# Shaping a minibinder against a GlxA family regulator

A tryptophan on a surface loop is the landmark of this site on the target, a bacterial GlxA family transcriptional regulator. All structures and binding outcomes here are computed predictions, not measurements.

Target sequence: MTRRQAGKRTQTQNATRRVALVAFPGVQILDVTGPLEVFDQAARCLRERGRRTDAAYTIELLASKSGPITASSGVRLVADRRLREVCGIDTLLVAGGTGTAAAIRDAALVRWLQLMGPRVRRIGSVCSGAFILAEAGLLDGRRATTHWAWCKELAQRYPRVTVDPDPIFVRDGNIYTSAGVTAGMDLALALVEEDHGRELALRVARQLVLFLRRPGGQSQFSAQLAVQAADREPLRELQAWIADHLNRDLSVEALADRVAMSPRNFARVFTREVGVTPARFVEQARVEAARRRLEESAHGVDAIASQCGFGTAESMRRAFLRRLRVAPSAYRHRFASVSPPSLSLH

Starting binder: GESLANKRLRYYLALRMYQNADFNYKMAKAFGYSKKSLKRLERLAKELGRMVDKAYKRGFRMPQKDFRKAYKLFQKEQKALSREIREYRAS

Here is the predicted structure of the unmutated complex.
Amino acid sequence: MTRRQAGKRTQTQNATRRVALVAFPGVQILDVTGPLEVFDQAARCLRERGRRTDAAYTIELLASKSGPITASSGVRLVADRRLREVCGIDTLLVAGGTGTAAAIRDAALVRWLQLMGPRVRRIGSVCSGAFILAEAGLLDGRRATTHWAWCKELAQRYPRVTVDPDPIFVRDGNIYTSAGVTAGMDLALALVEEDHGRELALRVARQLVLFLRRPGGQSQFSAQLAVQAADREPLRELQAWIADHLNRDLSVEALADRVAMSPRNFARVFTREVGVTPARFVEQARVEAARRRLEESAHGVDAIASQCGFGTAESMRRAFLRRLRVAPSAYRHRFASVSPPSLSLH
Amino acid sequence: GESLANKRLRYYLALRMYQNADFNYKMAKAFGYSKKSLKRLERLAKELGRMVDKAYKRGFRMPQKDFRKAYKLFQKEQKALSREIREYRAS
């Protein structure tokens, strides 16, 4: 009894997962090739480690019609099969691109997607492919995203879809929608992580020089534009932003990303222009904010440390000793306000 | 910001602005937006393209003055796209 159950579970857990991607004339080539390369690399990694003799993933390109598909770039792709010739799909992805408007008018494609949605384990879209899923009714009552510039159009055309314009991909049940172009690879990495765990997904991400679960959303581009177009120095605006967001991740990496620089170049330029390192500037800002709260409020040392981004009271204590040469509790004892803040003159 | 690193970052960001404007024009055309809107979107994408090409020819560098012009064109493109979406739904 137990030997048969154990063998059956091992076989089922290691079953080949069939990945199919729908393309059409005017498709964006990276929407097609990016996600497929992620799944191929995952399968290669598992074979090389001796985990399997068969492929963890098989990959298939699908289209409504036989023959070449010309992408928007001019590159020609050949689909492996027509839509109706396929069964046993585990993961179904729909690409986007400038051909999307014609694709939503392809009744055979839309009908086929309607039928396949409940039959596959996972269905998703990349870029404007969300419009094709929406036309098939698969996003009704669901949270979804698409290419950032087209989120408003998606919401207007399909009022039953809850469109969230910021994340680079959204999961809602078995339905996945990603933002444009490279975001399809981020989605594919997340699907590999679901199937085979974080270690494999990290290995694939390193092979492709990608971040697993990269930080930030689609609005980060608009922020980068505003910083570079500002009349004042971008670093002055960053300094003001830091002061207003002390409890955030203010690592050199996070700050560099906010101003769209490499960490090393950011640190060099910041130190030259501001006169202190980014880490020292952040520490000074946090200590100043905590100092005021110790003087002006009754909040505990642990609460102030959290509010000001130190994380722990011990971290705050060390920063106070470095900067003010006195511990936070001793600082409060010496300098806390003696006037009741509730005195008001009605 | 006149550092070489900032000039190259502005080129990259301007290239992305152009790529987005070009994609938006082609999507709007495929969705059957009005001829007036398509002409405006196309013109703004082509102007951005010319600015990116100029910066490319200068070694992938864009001074802040030129970047501000590209950014204003992109803001106009975004407003034009949003206005057409509103008018489409209102009719």
């Amino acid at each position: 009894m137990t030997r048969r159950q154990a063998g059956k579970r091992t076989q089922t857990q290691n079953a080949t997962r069939r990945v199919a991607l729908v393309a059409f004339p005017g498709v964006q080539i990276l929407d097609v090739t990016g996600p497929l390369e992620v799944f191929d690399q995952a399968a290669r990694c598992l074979r090389e480690r001796g985990r399997r003799t068969d492929a963890a993933y098989t990959i298939e390109l699908l289209a409504s019609k036989s023959g070449p598909i010309t992408a928007s770039s001019g590159v020609r792709l050949v689909a492996d099969r027509r839509l109706r010739e396929v069964c046993g799909i585990d993961t179904l992805l729909v690409a986007g691109g400038t051909g999307t408007a014609a694709a939503i008018r392809d009744a055979a494609l839309v009908r086929w997607l309607q039928l396949m949605g409940p039959r596959v384990r996972r269905i998703g879209s990349v870029c404007s492919g969300a419009f094709i899923l929406a036309e098939a009714g698969l996003l009704d009552g669901r949270r979804a995203t698409t290419h950032w510039a087209w989120c408003k159009e998606l919401a207007q055309r399909y009022p039953r879809v809850t469109v969230d314009p910021d994340p680079i991909f959204v999961r809602d049940g078995n339905i996945y929608t990603s933002a444009g172009v490279t975001a399809g690879m981020d989605l594919a990495l997340a699907l590999v992580e679901e199937d085979h765990g974080r270690e494999l997904a990290l290995r694939v991400a390193r092979q492709l020089v990608l971040f697993l679960r990269r930080p930030g959303g689609q609005s980060q581009f608009s922020a980068q534009l505003a910083v570079q177009a500002a009349d004042r120095e971008p670093l002055r605006e960053l300094q003001a932003w830091i002061a207003d967001h002390l409890n955030r991740d203010l690592s050199v990496e996070a700050l560099a990303d906010r101003v769209a620089m490499s960490p090393r170049n950011f640190a060099r330029v910041f130190t030259r222009e501001v006169g202190v390192t980014p880490a020292r500037f952040v520490e000074q800002a946090r200590v100043e904010a905590a100092r005021r709260r110790l003087e002006e409020s009754a909040h505990g040392v642990d609460a102030i440390a959290s509010q000001c981004g130190f994380g722990t009271a011990e971290s705050m204590r060390r920063a106070f000793l470095r900067r003010l040469r006195v511990a936070p509790s001793a600082y409060r004892h010496r300098f806390a306000s003696v006037s009741p803040p509730s005195l008001s003159l009605h | 910001g006149e550092s070489l690193a900032n000039k190259r970052l502005r080129y990259y960001l301007a290239l992305r602005m152009y790529q987005n404007a070009d994609f938006n024009y082609k999507m709007a055309k495929a969705f059957g937006y009005s001829k007036k809107s398509l002409k405006r979107l196309e013109r703004l994408a082509k102007e951005l393209g010319r600015m990116v090409d100029k910066a490319y020819k200068r070694g992938f560098r864009m001074p802040q003055k030129d970047f501000r012009k590209a950014y204003k064109l992109f803001q106009k493109e975004q407003k034009a796209l949003s206005r057409e979406i509103r008018e489409y739904r209102a009719s």

That tryptophan is the target's Trp150. Nearby lie Trp148 and a polar helix bearing Lys152, Glu153, Gln156 and Arg157, while Phe221, Leu225 and Ala229 form a hydrophobic patch. The 91-residue binder meets these surfaces mainly with helices 1 and 3. Every residue numbered above 91 is the target's. Each variant is made from the baseline, the best design so far, and compared with it.

## The polar helix and the hydrophobic patch

The swaps R16A in helix 1 and R89V in helix 3 are predicted to be harmless, leaving the starting design as the baseline. The binder's Ala16 still touches target Phe221, and Val89 still touches Gln156, so neither contact seems to need arginine's charge.

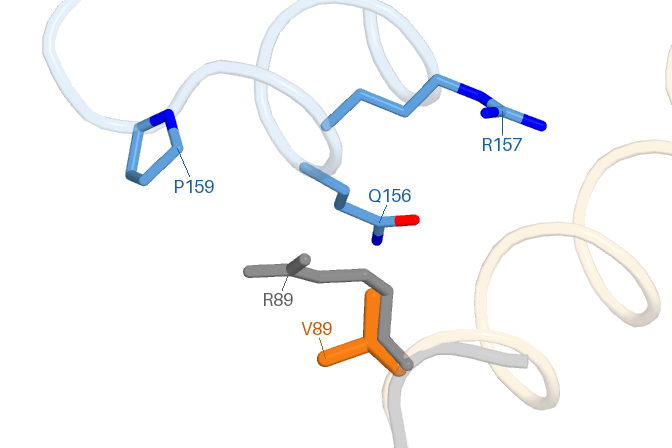
R89V beside target Gln156 and Arg157, with the old side chain gray, the new one orange and target residues blue. Throughout, dashed lines are the polar contacts of just the one model drawn; only those that persist from model to model count as bonds in the text.

M17I with R89H scores far above the start and becomes the baseline. In helix 1, Ile17 keeps methionine's contact with target Leu225 and adds Phe221. His89 stays against Gln156 but also reaches Glu153 and hydrogen-bonds to it. Either swap, or both, could explain the gain.

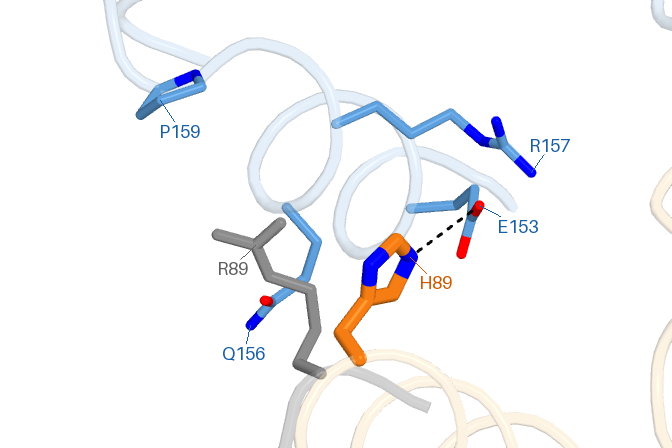
R89H with target Glu153, Gln156 and Arg157.

## Around the tryptophan loop

Pairing F31L with F74Y puts the design far behind in the prediction. Phe31 in helix 1 lies among target Ala101, Phe131, Trp150 and Arg157, whereas leucine reaches only Trp150 and Glu153. In helix 3, Tyr74 keeps Leu225 but loses Trp148. Reduced aromatic packing is a plausible cost at both positions.

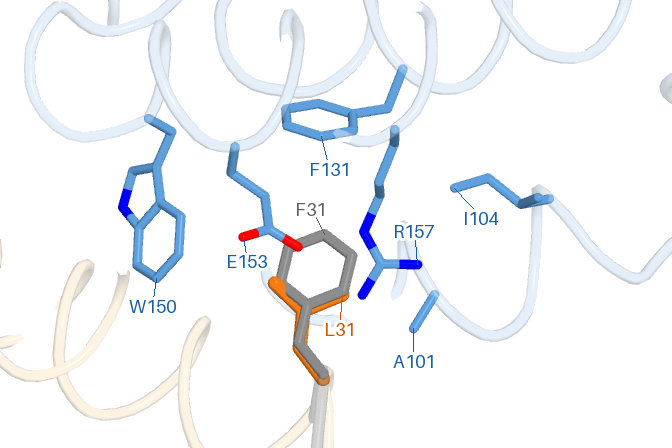
F31L among target Ala101, Phe131, Trp150 and Arg157.

The variant carrying N24I and Q78M underperforms badly in silico. Asn24 in helix 1 hydrogen-bonds to target Trp150; isoleucine touches Ala149 and Trp150 but cannot make that bond. Met78 in helix 3 rests on Trp148 as glutamine did. The missing bond is a likely cause, though the swaps are not separated.

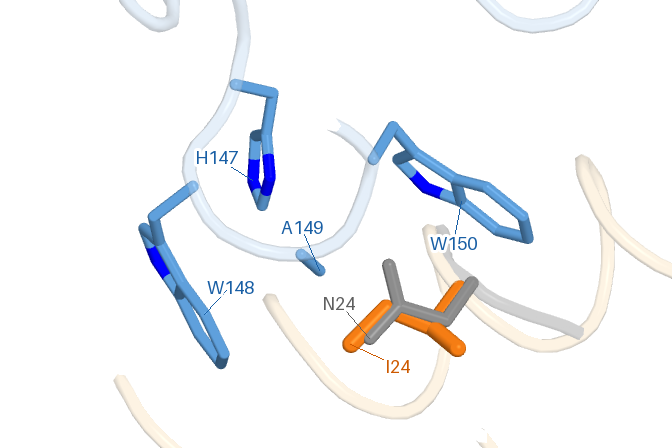
N24I next to target Trp148, Ala149 and Trp150.

With M27H and L81W, the design is expected to be a much weaker binder. His27 in helix 1 keeps methionine's contacts with target Thr98 and Trp150 and bonds to the Gly97 backbone. Trp81 in helix 3 stays on Trp150 and bonds to the Ala149 backbone. However, the binder's Phe23 loses Gly97 and Thr98, and Tyr33 loses Trp150, suggesting that the new rings displace their neighbours.

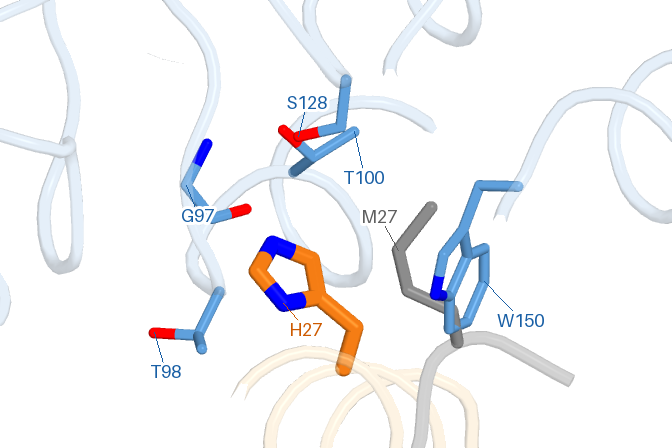
M27H near target Gly97, Thr98 and Trp150.

## Helix 1 at Gln228, helix 3 at Lys152

R10N and Q75K together score about level with the baseline, which stays. In helix 1, Asn10 preserves arginine's hydrogen bond to target Gln228 without its packing, and the binder's Asn6 gains a bond to the same residue. Position 75 in helix 3 has no lasting target contact as either glutamine or lysine.

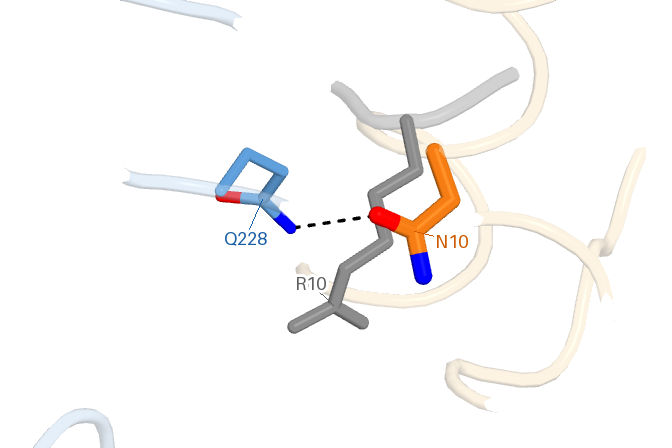
R10N facing target Gln228.

L13I plus N20Y, both in helix 1, comes out far behind. Leu13 spans target Phe221, Gln224, Leu225 and Gln228, but isoleucine, branching nearer the backbone, loses the latter pair. Tyr20 adds His147 and Phe221 to asparagine's contact with Trp148. Those additions may not offset the lost packing, or the ring may itself fit poorly.

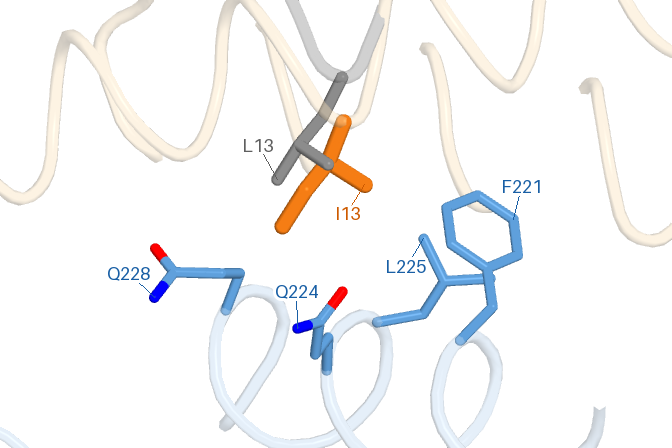
L13I with target Phe221, Gln224, Leu225 and Gln228.

Combining R10N with R86D outperforms the baseline in silico, and both swaps are carried forward. Asn10 and Asn6 again bond to target Gln228. In helix 3, Arg86 held a positive charge near the target's Lys152; aspartate forms a salt bridge with that lysine and a hydrogen bond to Gln156. Since R10N made little difference alongside Q75K, the charge reversal is the likelier contributor.

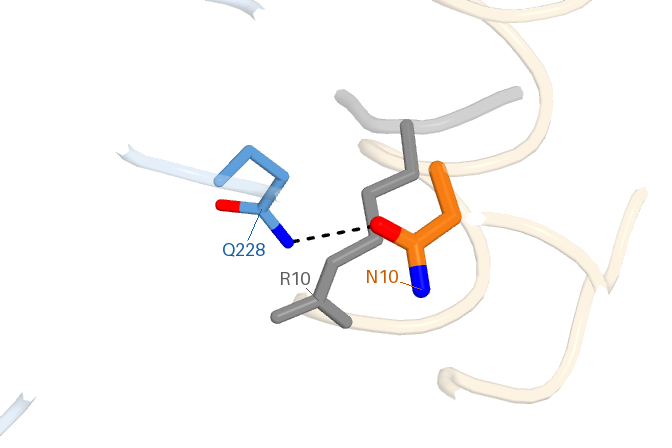
R10N alongside target Gln228.

## The rim of the interface

A30E with Y33I is predicted to be harmful. Position 30 in helix 1 only grazes target Thr98, Ala101 and Arg105, before and after. In the following loop, Ile33 still leans on Trp150 but lacks the hydroxyl for tyrosine's hydrogen bond to Glu153, which may account for the drop.

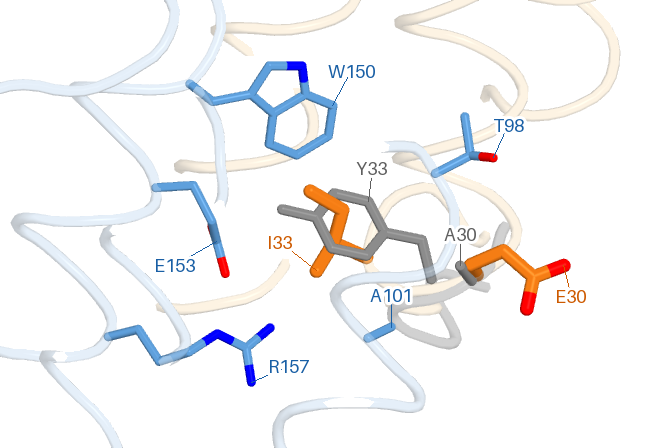
Y33I and A30E with target Thr98, Ala101, Trp150 and Glu153.

In helix 3, F67R and H89Y score far below the baseline. Phe67 covers target Leu225, Gln228 and Ala229. Arginine gains backbone hydrogen bonds and a salt bridge to Asp231, but leaves Leu225 and approaches the positive Arg236; the binder's Asn6 and Asn10 also lose their bonds to Gln228. Tyr89 keeps the Glu153 bond but drops histidine's contact with Arg157. The new polar contacts apparently cannot repay these losses.

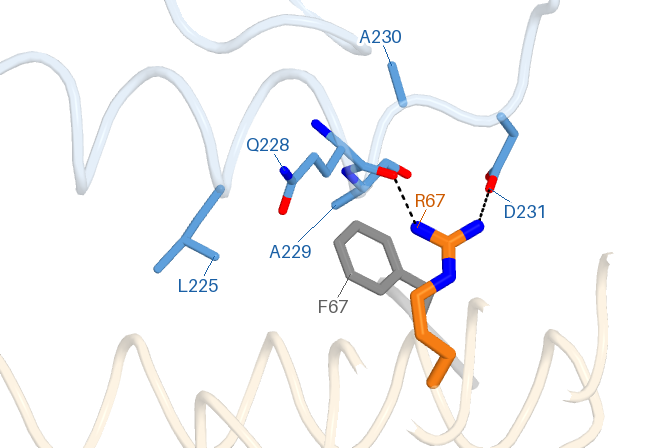
F67R beside target Leu225, Gln228, Ala229 and Asp231.

## Along the Glu153 helix

The K26Y and I85K variant falls far behind in the prediction. Tyr26 in helix 1 touches target Thr98, as lysine did. Lys85 in helix 3 keeps isoleucine's contacts with Lys152 and Glu153, yet the binder's Leu81 loses Ala149, Asp86 loses its Gln156 bond, and His89 no longer rests against Glu153. A positive charge beside Lys152 may unsettle this stretch.

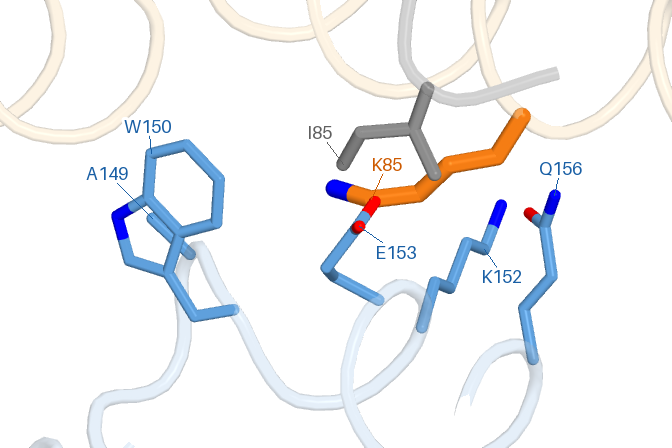
I85K near target Lys152, Glu153 and Gln156.

D86R and H89R restore the starting arginines, and the result is expected to bind much more weakly. Arg86 gives up the salt bridge to target Lys152 and the bond to Gln156. Arg89 retains only Gln156, losing Glu153 and Arg157. This agrees with the earlier gains, without showing which position matters more.

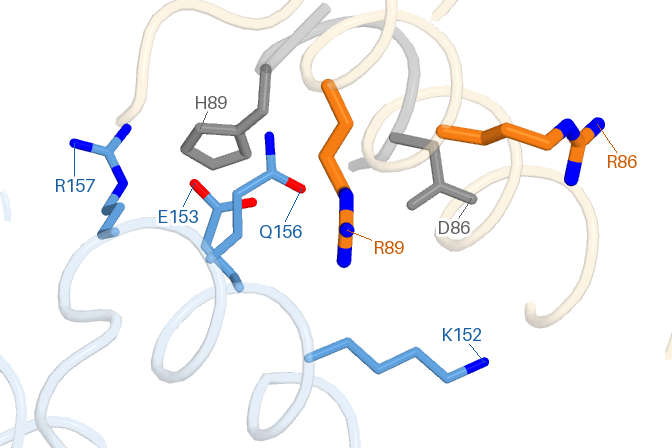
D86R and H89R opposite target Lys152, Glu153, Gln156 and Arg157.

## Packing along both helices

F31V together with L81R is predicted to be very harmful. Valine scarcely reaches the target pocket that Phe31 fills. Arg81 stays on Trp150 but loses Ala149 and brings charge to a nonpolar contact. Both variants that shrink Phe31 fare poorly, as do both that enlarge Leu81, though always with a second swap.

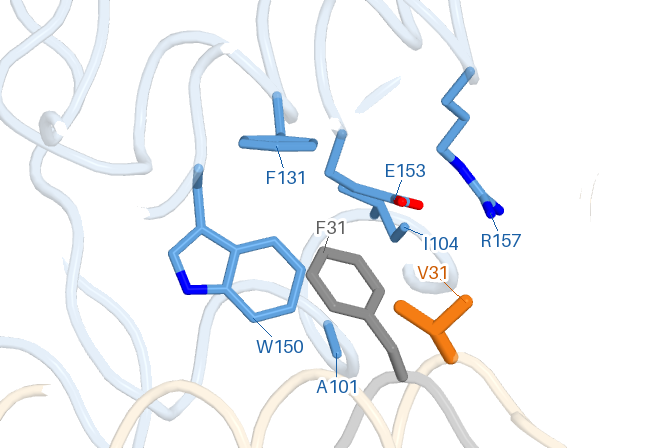
F31V with target Ala101, Phe131, Trp150 and Arg157.

A28N plus Y71W also scores far below the baseline. Position 28 in helix 1 only brushes target Trp150 in either form, and Trp71 in helix 3 meets Leu225, Ala226 and Ala229 just as tyrosine does. The contacts do not explain this result.

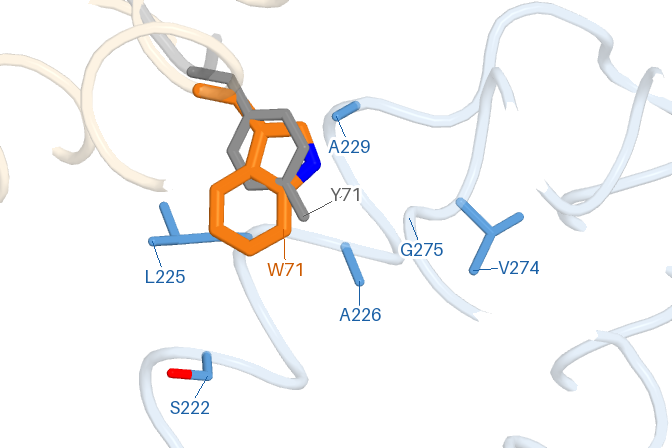
Y71W against target Leu225, Ala226 and Ala229.

A30G with E84A comes out ahead in the prediction, and both are kept. Where Ala30 only skimmed the target, Gly30 makes a backbone hydrogen bond to Arg105, and the binder's Met27 gains Thr100 and Ser128. Position 84 in helix 3 has no steady contact either way. Removing a methyl group may let helix 1 settle closer, though E84A could contribute indirectly.

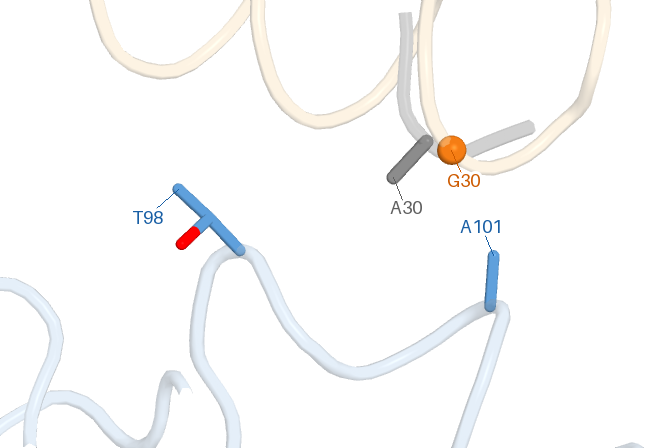
A30G near target Thr98 and Ala101.

## The whole interface

The best design overall carries R10N, M17I, A30G, E84A, R86D and R89H. It scores far above the start, and its interface is predicted with confidence.

Final binder: GESLANKRLNYYLALRIYQNADFNYKMAKGFGYSKKSLKRLERLAKELGRMVDKAYKRGFRMPQKDFRKAYKLFQKEQKALSRAIDEYHAS

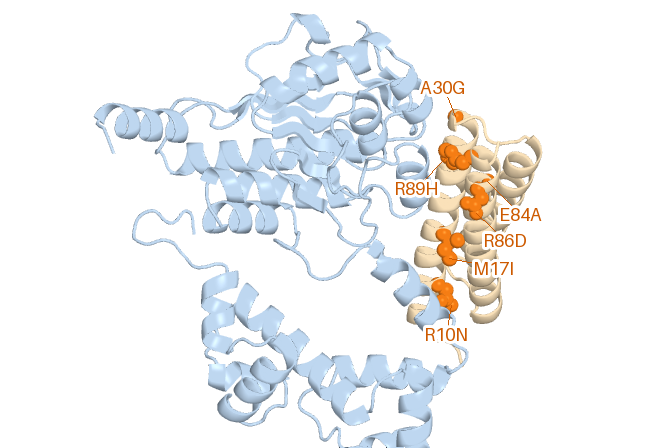
The final complex, with the target pale blue, the binder pale orange and side chains that differ from the start as orange spheres.

Around the target's tryptophan loop, the predictions favor a binder with aromatic Phe31 and Phe74, nonpolar Met27 and Leu81, and hydrogen bonds from Asn24 to Trp150 and Tyr33 to Glu153. On the hydrophobic patch they favor aliphatic Leu13 and Ile17 with aromatic Phe67 and Tyr71, plus a hydrogen-bonding residue at position 10 for Gln228. Along the polar helix, they favor nonpolar Ile85, acidic Asp86 facing Lys152, and His89 bonded to Glu153. Glycine suits position 30 near Arg105.

Because the swaps come in pairs, these individual preferences remain inferences. The predictions argue against shrinking Phe31, crowding Trp150 with new rings, removing the hydrogen bonds at binder positions 24 and 33, and placing positive charge at 67, 81, 85 or 86.